# Swapping side chains on a thioesterase minibinder

Our target was a thioesterase from Pseudomonadota. Its site was an exposed β-strand and the helix beside it.

Target sequence: MNDVVDLTNKDSFRHWTPVTIRFSDQDPLQHVNNIAYAAYFEAARTMFLGGLLNANENVGIDFIQARVLIDFVKEKHYPNIVHVGTRVSKLGTKSITTGYGCFVGDECVATSESVNVFFSTVERKSVTIPDAVRANLEADPMQEHNKSGYSRNH

Starting minibinder, 67 residues: GPDVLRRVELDLLEVLTGDPEIQAIFDAALQEALEVVDASGPEDRPEAEAAQREILERARREIEALQ

Computed backbone of the complex, before any changes:
Amino acid sequence: MNDVVDLTNKDSFRHWTPVTIRFSDQDPLQHVNNIAYAAYFEAARTMFLGGLLNANENVGIDFIQARVLIDFVKEKHYPNIVHVGTRVSKLGTKSITTGYGCFVGDECVATSESVNVFFSTVERKSVTIPDAVRANLEADPMQEHNKSGYSRNH
Amino acid sequence: GPDVLRRVELDLLEVLTGDPEIQAIFDAALQEALEVVDASGPEDRPEAEAAQREILERARREIEALQ
């Protein structure tokens, strides 16, 4: 799978990580610091990858973040909350590319991509994507139902 | 694209091995790249991107020295 995805479009995503903006996330001009956006993307990455592993009961598997791209698209004054959408855009042999959009309402303020290498903590080396995980991602790159920490009553 | 104000990119795929010390080098390089972008304005984008390339090359050398 190698999908061309518009990360600035909310319809590209079905997996959402809400992030409450803290006062300390802002610069003196009341714009959210670029560094803060990186933390929001990392929260979304952790939630998405954790949900993926938990859904397949993978033990002894972790991820190496081998590449990060962050595009800052629009400055936004003092939002209370942002939502980060996450999906898979590419499956390699040992890696997946995750794409992200950070939104205030319907407005995209930043996008990101990350290359995540499957790593065995037991063997201490990179491993091929487990067959079940690959099949799951090929069937549902948007992972709507695999949310770490998500309440069943939401 | 035409609407991107700033960009951070760090790609160490060819040298990463998953060793915690190597991951720490990646994380530090990413933090440094973000600080460069935070300190720059739109007209400084080429200089900021050049500084990021230097950060990447330093991180690559540090990783290679550990192997």
């Amino acid at each position: 799978m190698n999908d061309v995805v518009d990360l600035t479009n909310k319809d590209s995503f079905r997996h959402w990580t809400p992030v409450t903006i803290r006062f300390s996330d802002q610069d003196p001009l009341q714009h959210v610091n670029n560094i803060a956006y990186a933390a929001y993307f990392e929260a979304a990455r952790t939630m998405f990858l954790g949900g993926l592993l938990n859904a397949n009961e993978n033990v002894g598997i972790d991820f190496i973040q081998a590449r990060v791209l962050i595009d800052f698209v629009k400055e936004k004054h003092y939002p209370n909350i942002v939502h980060v959408g996450t999906r898979v855009s590419k499956l390699g042999t040992k890696s997946i590319t995750t794409g992200y959009g950070c939104f205030v309402g319907d407005e995209c303020v930043a996008t990101s991509e990350s290359v995540n290498v499957f790593f065995s903590t037991v063997e201490r080396k990179s491993v091929t994507i487990p067959d079940a995980v690959r099949a799951n991602l090929e069937a549902d790159p948007m992972q709507e139902h695999n949310k770490s920490g998500y309440s069943r009553n939401h | 694209g035409p609407d991107v104000l700033r960009r951070v990119e760090l790609d160490l795929l060819e040298v990463l091995t998953g060793d915690p010390e190597i991951q720490a080098i990646f994380d530090a390089a990413l933090q440094e790249a973000l600080e460069v972008v935070d300190a720059s304005g739109p007209e400084d984008r080429p200089e900021a991107e050049a500084a990021q390339r230097e950060i990447l090359e330093r991180a690559r050398r540090e990783i290679e020295a550990l192997q």

The binder laid its own strand along the target's, making backbone hydrogen bonds to target Ala66, Val68, Ile70 and Phe72, while its first helix covered the adjoining surface. Every structure and outcome here was computed, and none was confirmed by experiment. All swaps were in the binder, and each mutant was built on the running best, initially the starting design.

## Arg6→Ile and Asp38→Leu

Arg6 paired with and rested against target Phe72, while Asp38 hydrogen-bonded to target Asn34 and touched Ile35. These swaps yielded a much looser predicted binder. Ile6 kept its contacts, and Leu38 reached target Phe72 but made no hydrogen bonds, perhaps leaving target Asn34 short of a polar partner.

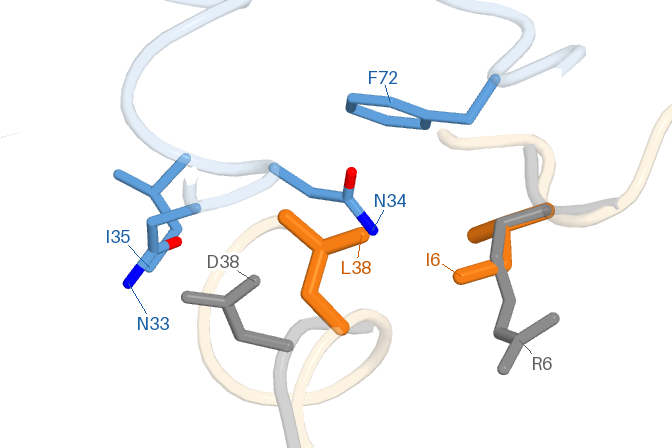
Asp38→Leu and Arg6→Ile, old side chains gray and new ones orange, with target Asn33, Asn34, Ile35 and Phe72 in blue. Here and below, any dashes link polar atoms that lie close in one sampled model; the description keeps to bonds found in a majority of the models.

## Leu12→Arg, Asp19→Asn and Leu34→Asp

Leu12 made a backbone bond to target Ala66, Asp19 grazed target Arg124, and Leu34 sat against target Ala38. In the model, the swaps rendered the binder far less sticky. No reliable pose emerged, though burying a charge at position 34 was one plausible cost.

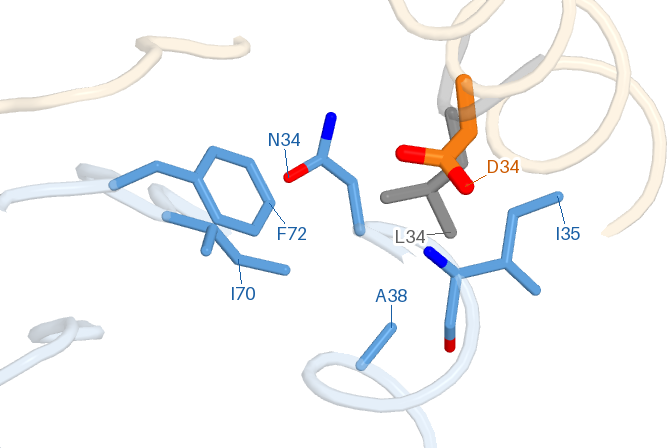
Leu34→Asp, overlaid on the earlier pose, with target Ile35, Ala38, Ile70 and Phe72.

## Leu5→Val, Glu35→Tyr and Asp38→Ser

Leu5 lay against target Val73 and Lys74, Glu35 brushed target Ile35, and Asp38 bonded to target Asn34. This mutant was predicted to be a worse binder than the running best. Val5 kept only its backbone bond, Tyr35 found no lasting partner, and Ser38 hardly reached the target. The shorter side chains probably gave up useful contact.

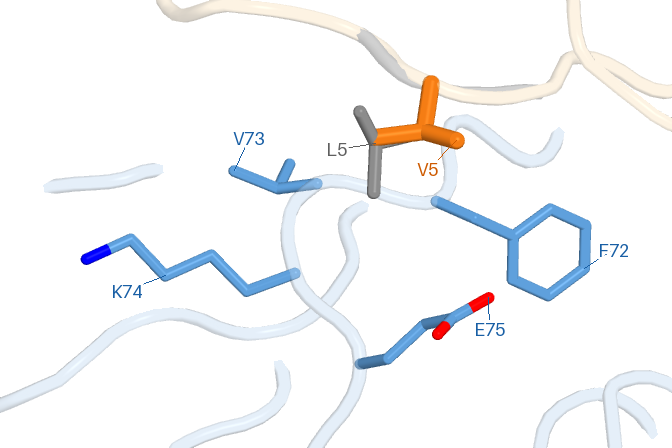
Leu5→Val with target Phe72, Val73, Lys74 and Glu75.

## Leu5→Ile, Leu10→Ser and Leu13→Val

These leucines made backbone bonds to target Phe72, Val68 and Ala66, respectively. Replacing them yielded much looser computed binding. The bonds survived and Val13 added target Val115, but binder Leu16 left target Ile64. Serine may have weakened the binder's hydrophobic core, although the contacts did not explain so large a drop.

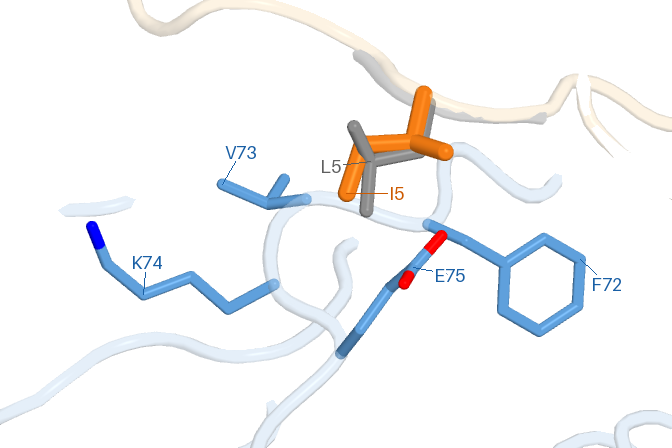
Leu5→Ile with target Phe72, Val73, Lys74 and Glu75.

## Arg6→Glu and Gln23→Tyr

Arg6 leaned on target Phe72, and Gln23 on target Ile64. The pair left the binder far less sticky in the prediction. Glu6 retained its contacts, Tyr23 bonded to the backbone of target Phe63, and binder Leu34 gained target Phe72, but binder Leu16 again lost target Ile64. Repulsion between Glu6 and target Glu75 may have contributed.

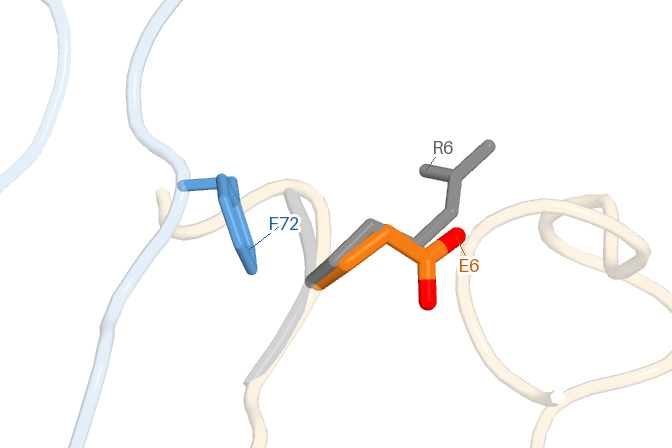
Arg6→Glu with target Phe72.

## Glu9→Ser and Pro20→Glu

Glu9 formed a salt bridge with target Arg67 and touched Leu69, while Pro20 skimmed target Arg124. The mutant was a far worse predicted binder than the running best. It could not be placed with confidence, possibly because serine could not replace that charge pair.

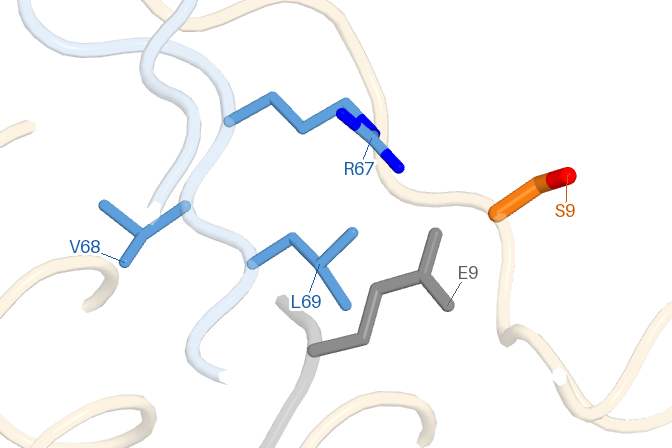
Glu9→Ser, overlaid on the earlier pose, with target Arg67, Val68 and Leu69.

## Val4→Ile and Asp38→Gln

Val4 touched target Asp71, and Asp38 engaged target Asn34 and Ile35. Applied together, the swaps yielded a tighter predicted binder, which became the running best. Ile4 kept its partner, while Gln38 preserved the hydrogen bonds and reached target Asn33. A longer, still polar side chain seemed to suit this spot, though either swap could have supplied the gain.

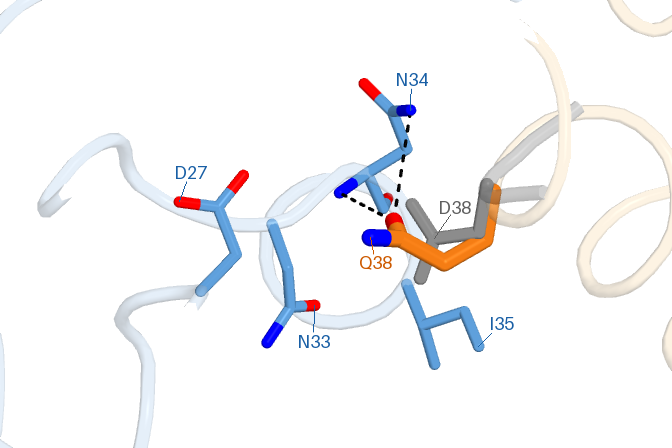
Asp38→Gln with target Asp27, Asn33, Asn34 and Ile35.

## Arg7→Tyr, Leu16→Phe and Gln23→Leu

Arg7 formed a salt bridge with target Asp71, Leu16 covered target Ile64 and Ala66, and Gln23 also met that isoleucine. The swaps made the modelled binder less sticky. Phe16 added target Val117, but Tyr7 lost the bridge and Leu23 had no stable contact. The missing charge pair may have outweighed the extra packing.

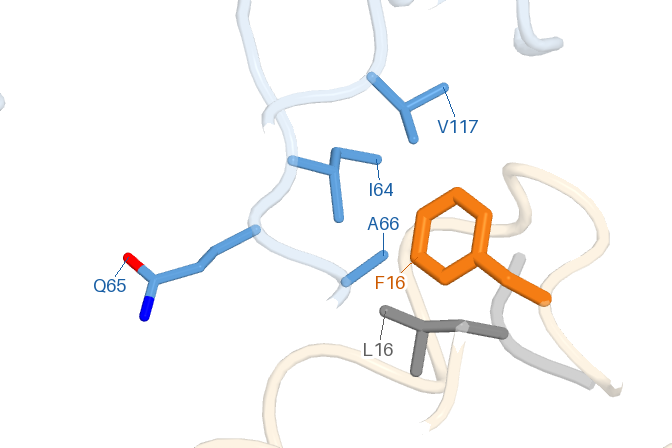
Leu16→Phe with target Ile64, Gln65, Ala66 and Val117.

## Arg6→Lys and Glu54→Val

In the running best, Arg6 met target Phe72 and bridged to Glu75, while Glu54, in the binder's second helix, had no regular target partner. This mutant was predicted to bind better, and both swaps were carried forward. Lys6 traded the bridge for a hydrogen bond to target Asn34, whose side chain lost its bond to binder Gln38. Binder Gln23 gained a bond to the backbone of target Gln65. That rearrangement may have helped, but so might Val54, indirectly.

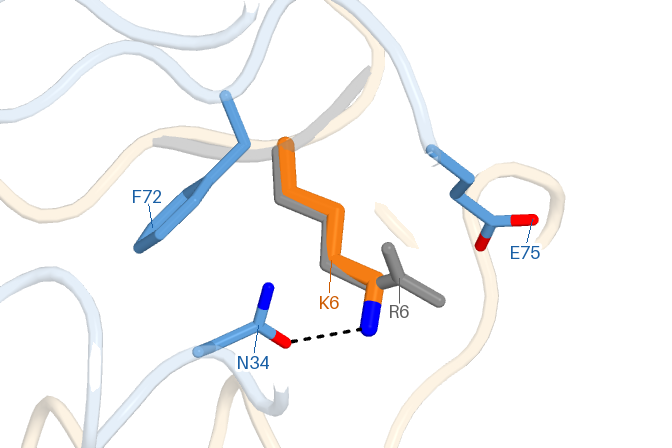
Arg6→Lys with target Asn34, Phe72 and Glu75.

## Ile4→Leu, Arg7→Ile and Gln38→Tyr

Ile4 and Arg7 both engaged target Asp71, and Gln38 bonded to the backbone of target Asn34. These swaps yielded a much looser binder in the computation. Leu4 disengaged, Ile7 lost the salt bridge, and Tyr38 packed without hydrogen bonding. Binder Leu5 also lost its packing and Lys6 its bond to target Asn34, suggesting that this whole end had loosened.

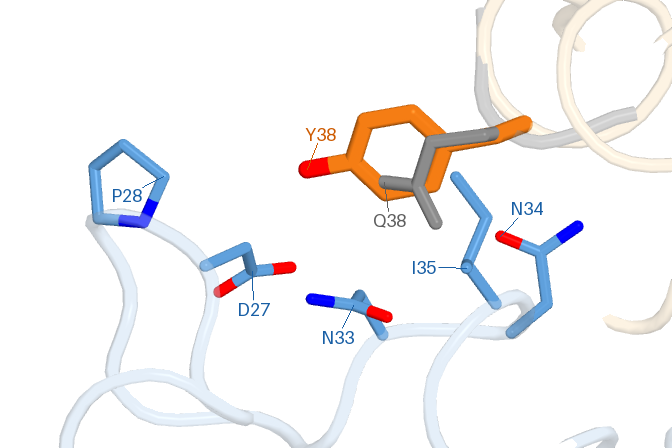
Gln38→Tyr with target Asp27, Pro28, Asn33, Asn34 and Ile35.

## Val8→Lys and Gln23→Ser

Val8 paired with target Ile70, while Gln23 contacted target Ile64 and Gln65. The swaps were predicted to render the binder far less sticky. With no trustworthy pose, we could only suspect that lysine fitted poorly where a hydrophobic, strand-favoring valine had been.

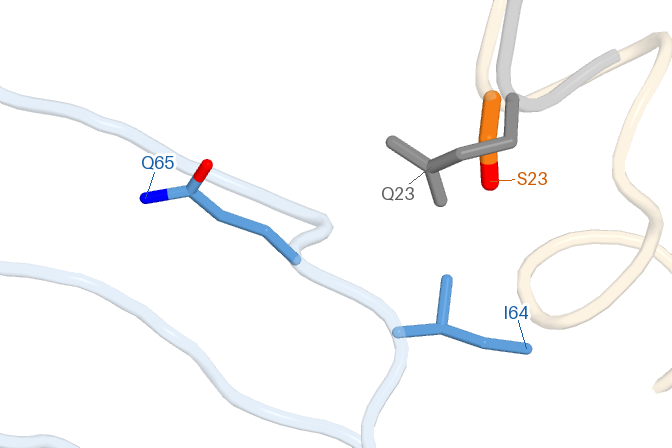
Gln23→Ser, overlaid on the earlier pose, with target Ile64 and Gln65.

## Asp3→Phe, Leu16→Met and Gln23→Ile

Asp3 grazed target Val73, Leu16 covered target Ile64 and Ala66, and Gln23 held target Ile64 and Gln65. This mutant was a better predicted binder and became the running best. Phe3 still only grazed, Met16 kept the same partners, and Ile23 let go. Flexible methionine may have fitted more comfortably, but the contacts left the gain unexplained.

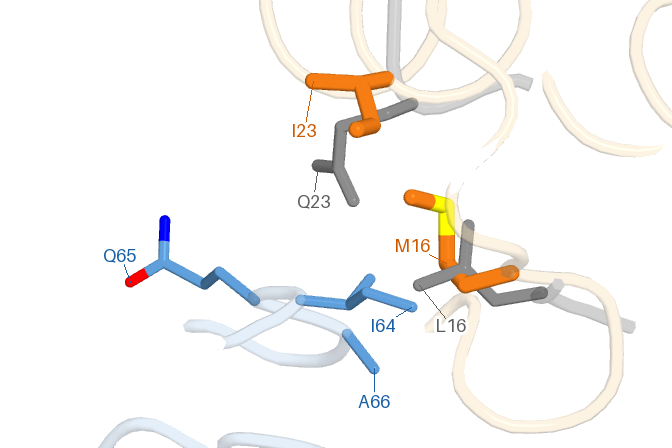
Leu16→Met and Gln23→Ile with target Ile64, Gln65 and Ala66.

## Glu9→Pro, Asp11→Glu and Leu12→Gln

Both acids formed salt bridges with target Arg67, and Leu12 paired with target Ala66. Swapping them yielded far looser predicted binding, with no dependable pose. Proline lacks both the charge and a backbone amide hydrogen, so it plausibly disrupted the strand.

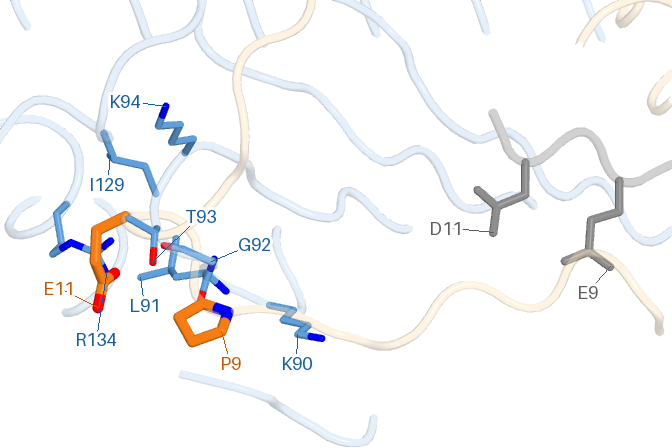
Glu9→Pro and Asp11→Glu, overlaid on the earlier pose, with target Lys90, Leu91, Lys94 and Arg134.

## Glu9→Leu and Gln38→Ser

Glu9 met target Arg67 and Leu69, and Gln38 spanned target Asn33 to Ile35. The swaps left the modelled binder much less sticky, and its placement uncertain. As with earlier mutants at these positions, a lost charge at 9 and a shorter reach at 38 were reasonable suspects.

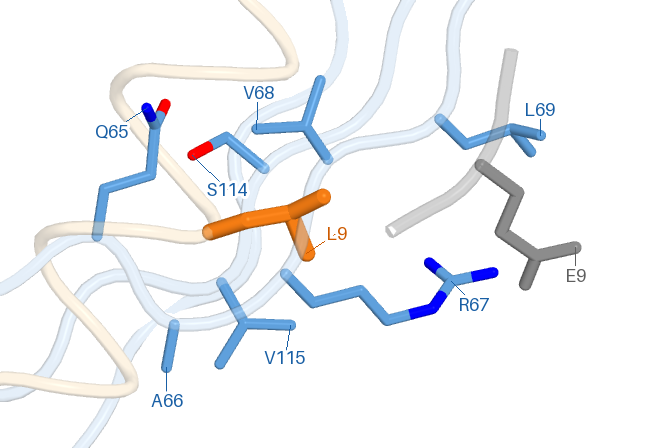
Glu9→Leu, overlaid on the earlier pose, with target Arg67, Val68, Leu69 and Val115.

## Leu10→Asp, Leu12→Phe and Val37→Trp

The leucines paired with target Val68 and Ala66, while Val37 nestled against target Asn34 and Phe72. The mutant was computed to bind far worse than the running best. No convincing complex appeared, perhaps because aspartate destabilized the strand or tryptophan crowded the interface.

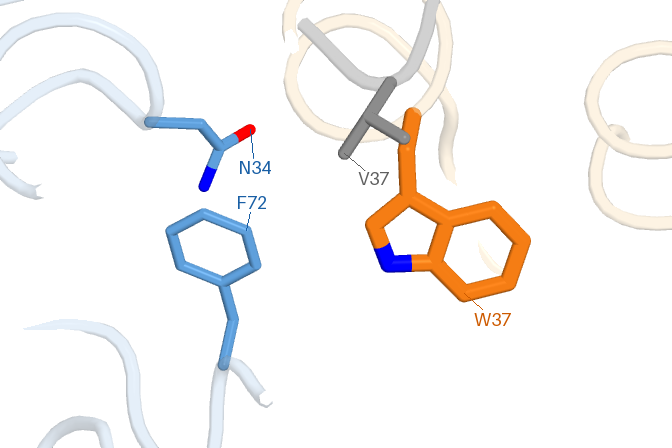
Val37→Trp, overlaid on the earlier pose, with target Asn34 and Phe72.

## Arg7→Gln and Asp11→Asn

Arg7 bridged to target Asp71, and Asp11 to target Arg67. The neutral amides yielded a much looser predicted binder, without a reliable pose. Because they kept polarity and roughly kept size, the result pointed to at least one of the charges mattering.

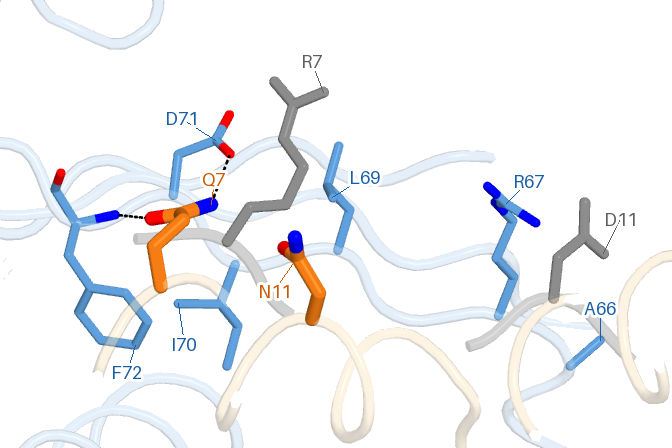
Arg7→Gln and Asp11→Asn with target Arg67, Leu69 and Asp71.

## Pro20→Met and Phe26→Leu

Pro20 brushed target Arg124, and Phe26 lay across target Gln65 through Val68. In the prediction, these swaps rendered the binder less sticky. Met20 reached target Phe119, and binder Leu10 and Ile23 gained packing, but Leu26 lost target Arg67 and Val68. The broad aromatic ring was probably hard to replace.

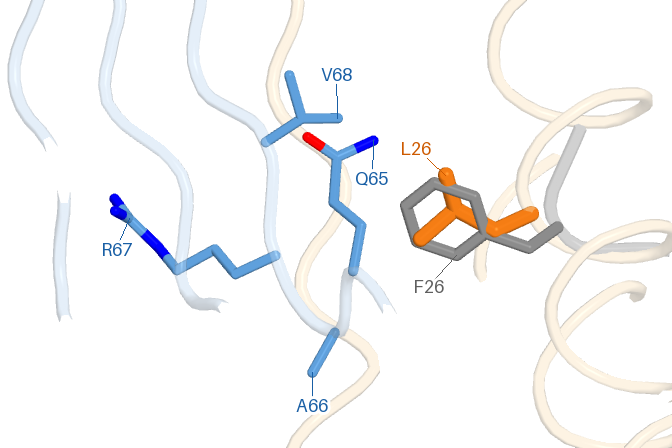
Phe26→Leu with target Gln65, Ala66, Arg67 and Val68.

## Leu13→Glu and Gly18→Ala

Leu13 paired with and touched target Ala66, while Gly18 skimmed target Ile64, Phe119 and Arg124. This mutant was predicted to bind about as well as the running best, which stayed in place. Glu13 added target Val115, and Ala18 settled against target Ile64 and Phe119. The cost of putting a charge near hydrophobic residues may have offset that packing.

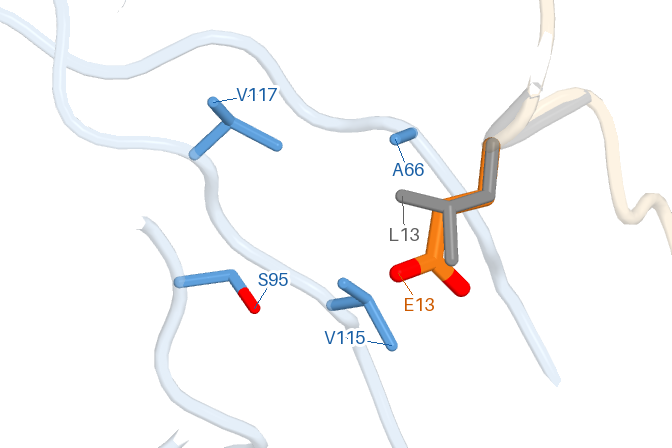
Leu13→Glu with target Ala66, Ser95, Val115 and Val117.

## The overall best and what the predictions favored

The overall best carried Asp3→Phe, Val4→Ile, Arg6→Lys, Leu16→Met, Gln23→Ile, Asp38→Gln and Glu54→Val. It was predicted to bind far better than the start, with a confidently modelled interface.

Final sequence: GPFILKRVELDLLEVMTGDPEIIAIFDAALQEALEVVQASGPEDRPEAEAAQRVILERARREIEALQ

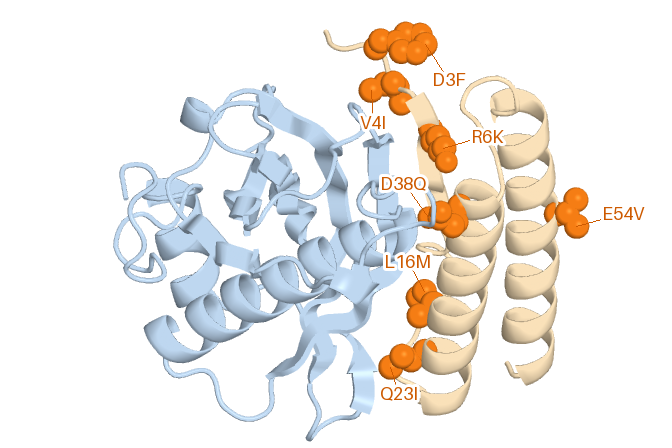
The final complex, target pale blue and binder pale orange, with side chains that differ from the start as orange spheres.

So what did this target want? Since swaps always came in groups, our lessons about single positions remained inferences. The predictions favored an intact binder strand with complementary charges: Arg7 facing target Asp71, and Glu9 and Asp11 facing target Arg67. They also favored hydrophobic Ile4, Leu5, Val8, Leu10 and Leu12 along that stretch.

Around the strand, they favored methionine at 16 over target Ile64 and Ala66, an aromatic ring at 26, and aliphatic packing from Leu30, Leu34 and Val37. Near target Asn34, they preferred long hydrogen-bonding side chains, lysine at 6 and glutamine at 38.

They argued against neutralizing the strand's charges, putting proline in it, making positions 8, 10 or 34 polar, or placing serine, leucine or tyrosine at 38. Extra contacts alone were a poor guide: every predicted improvement kept the strand pairing and the salt bridges to target Arg67 and Asp71.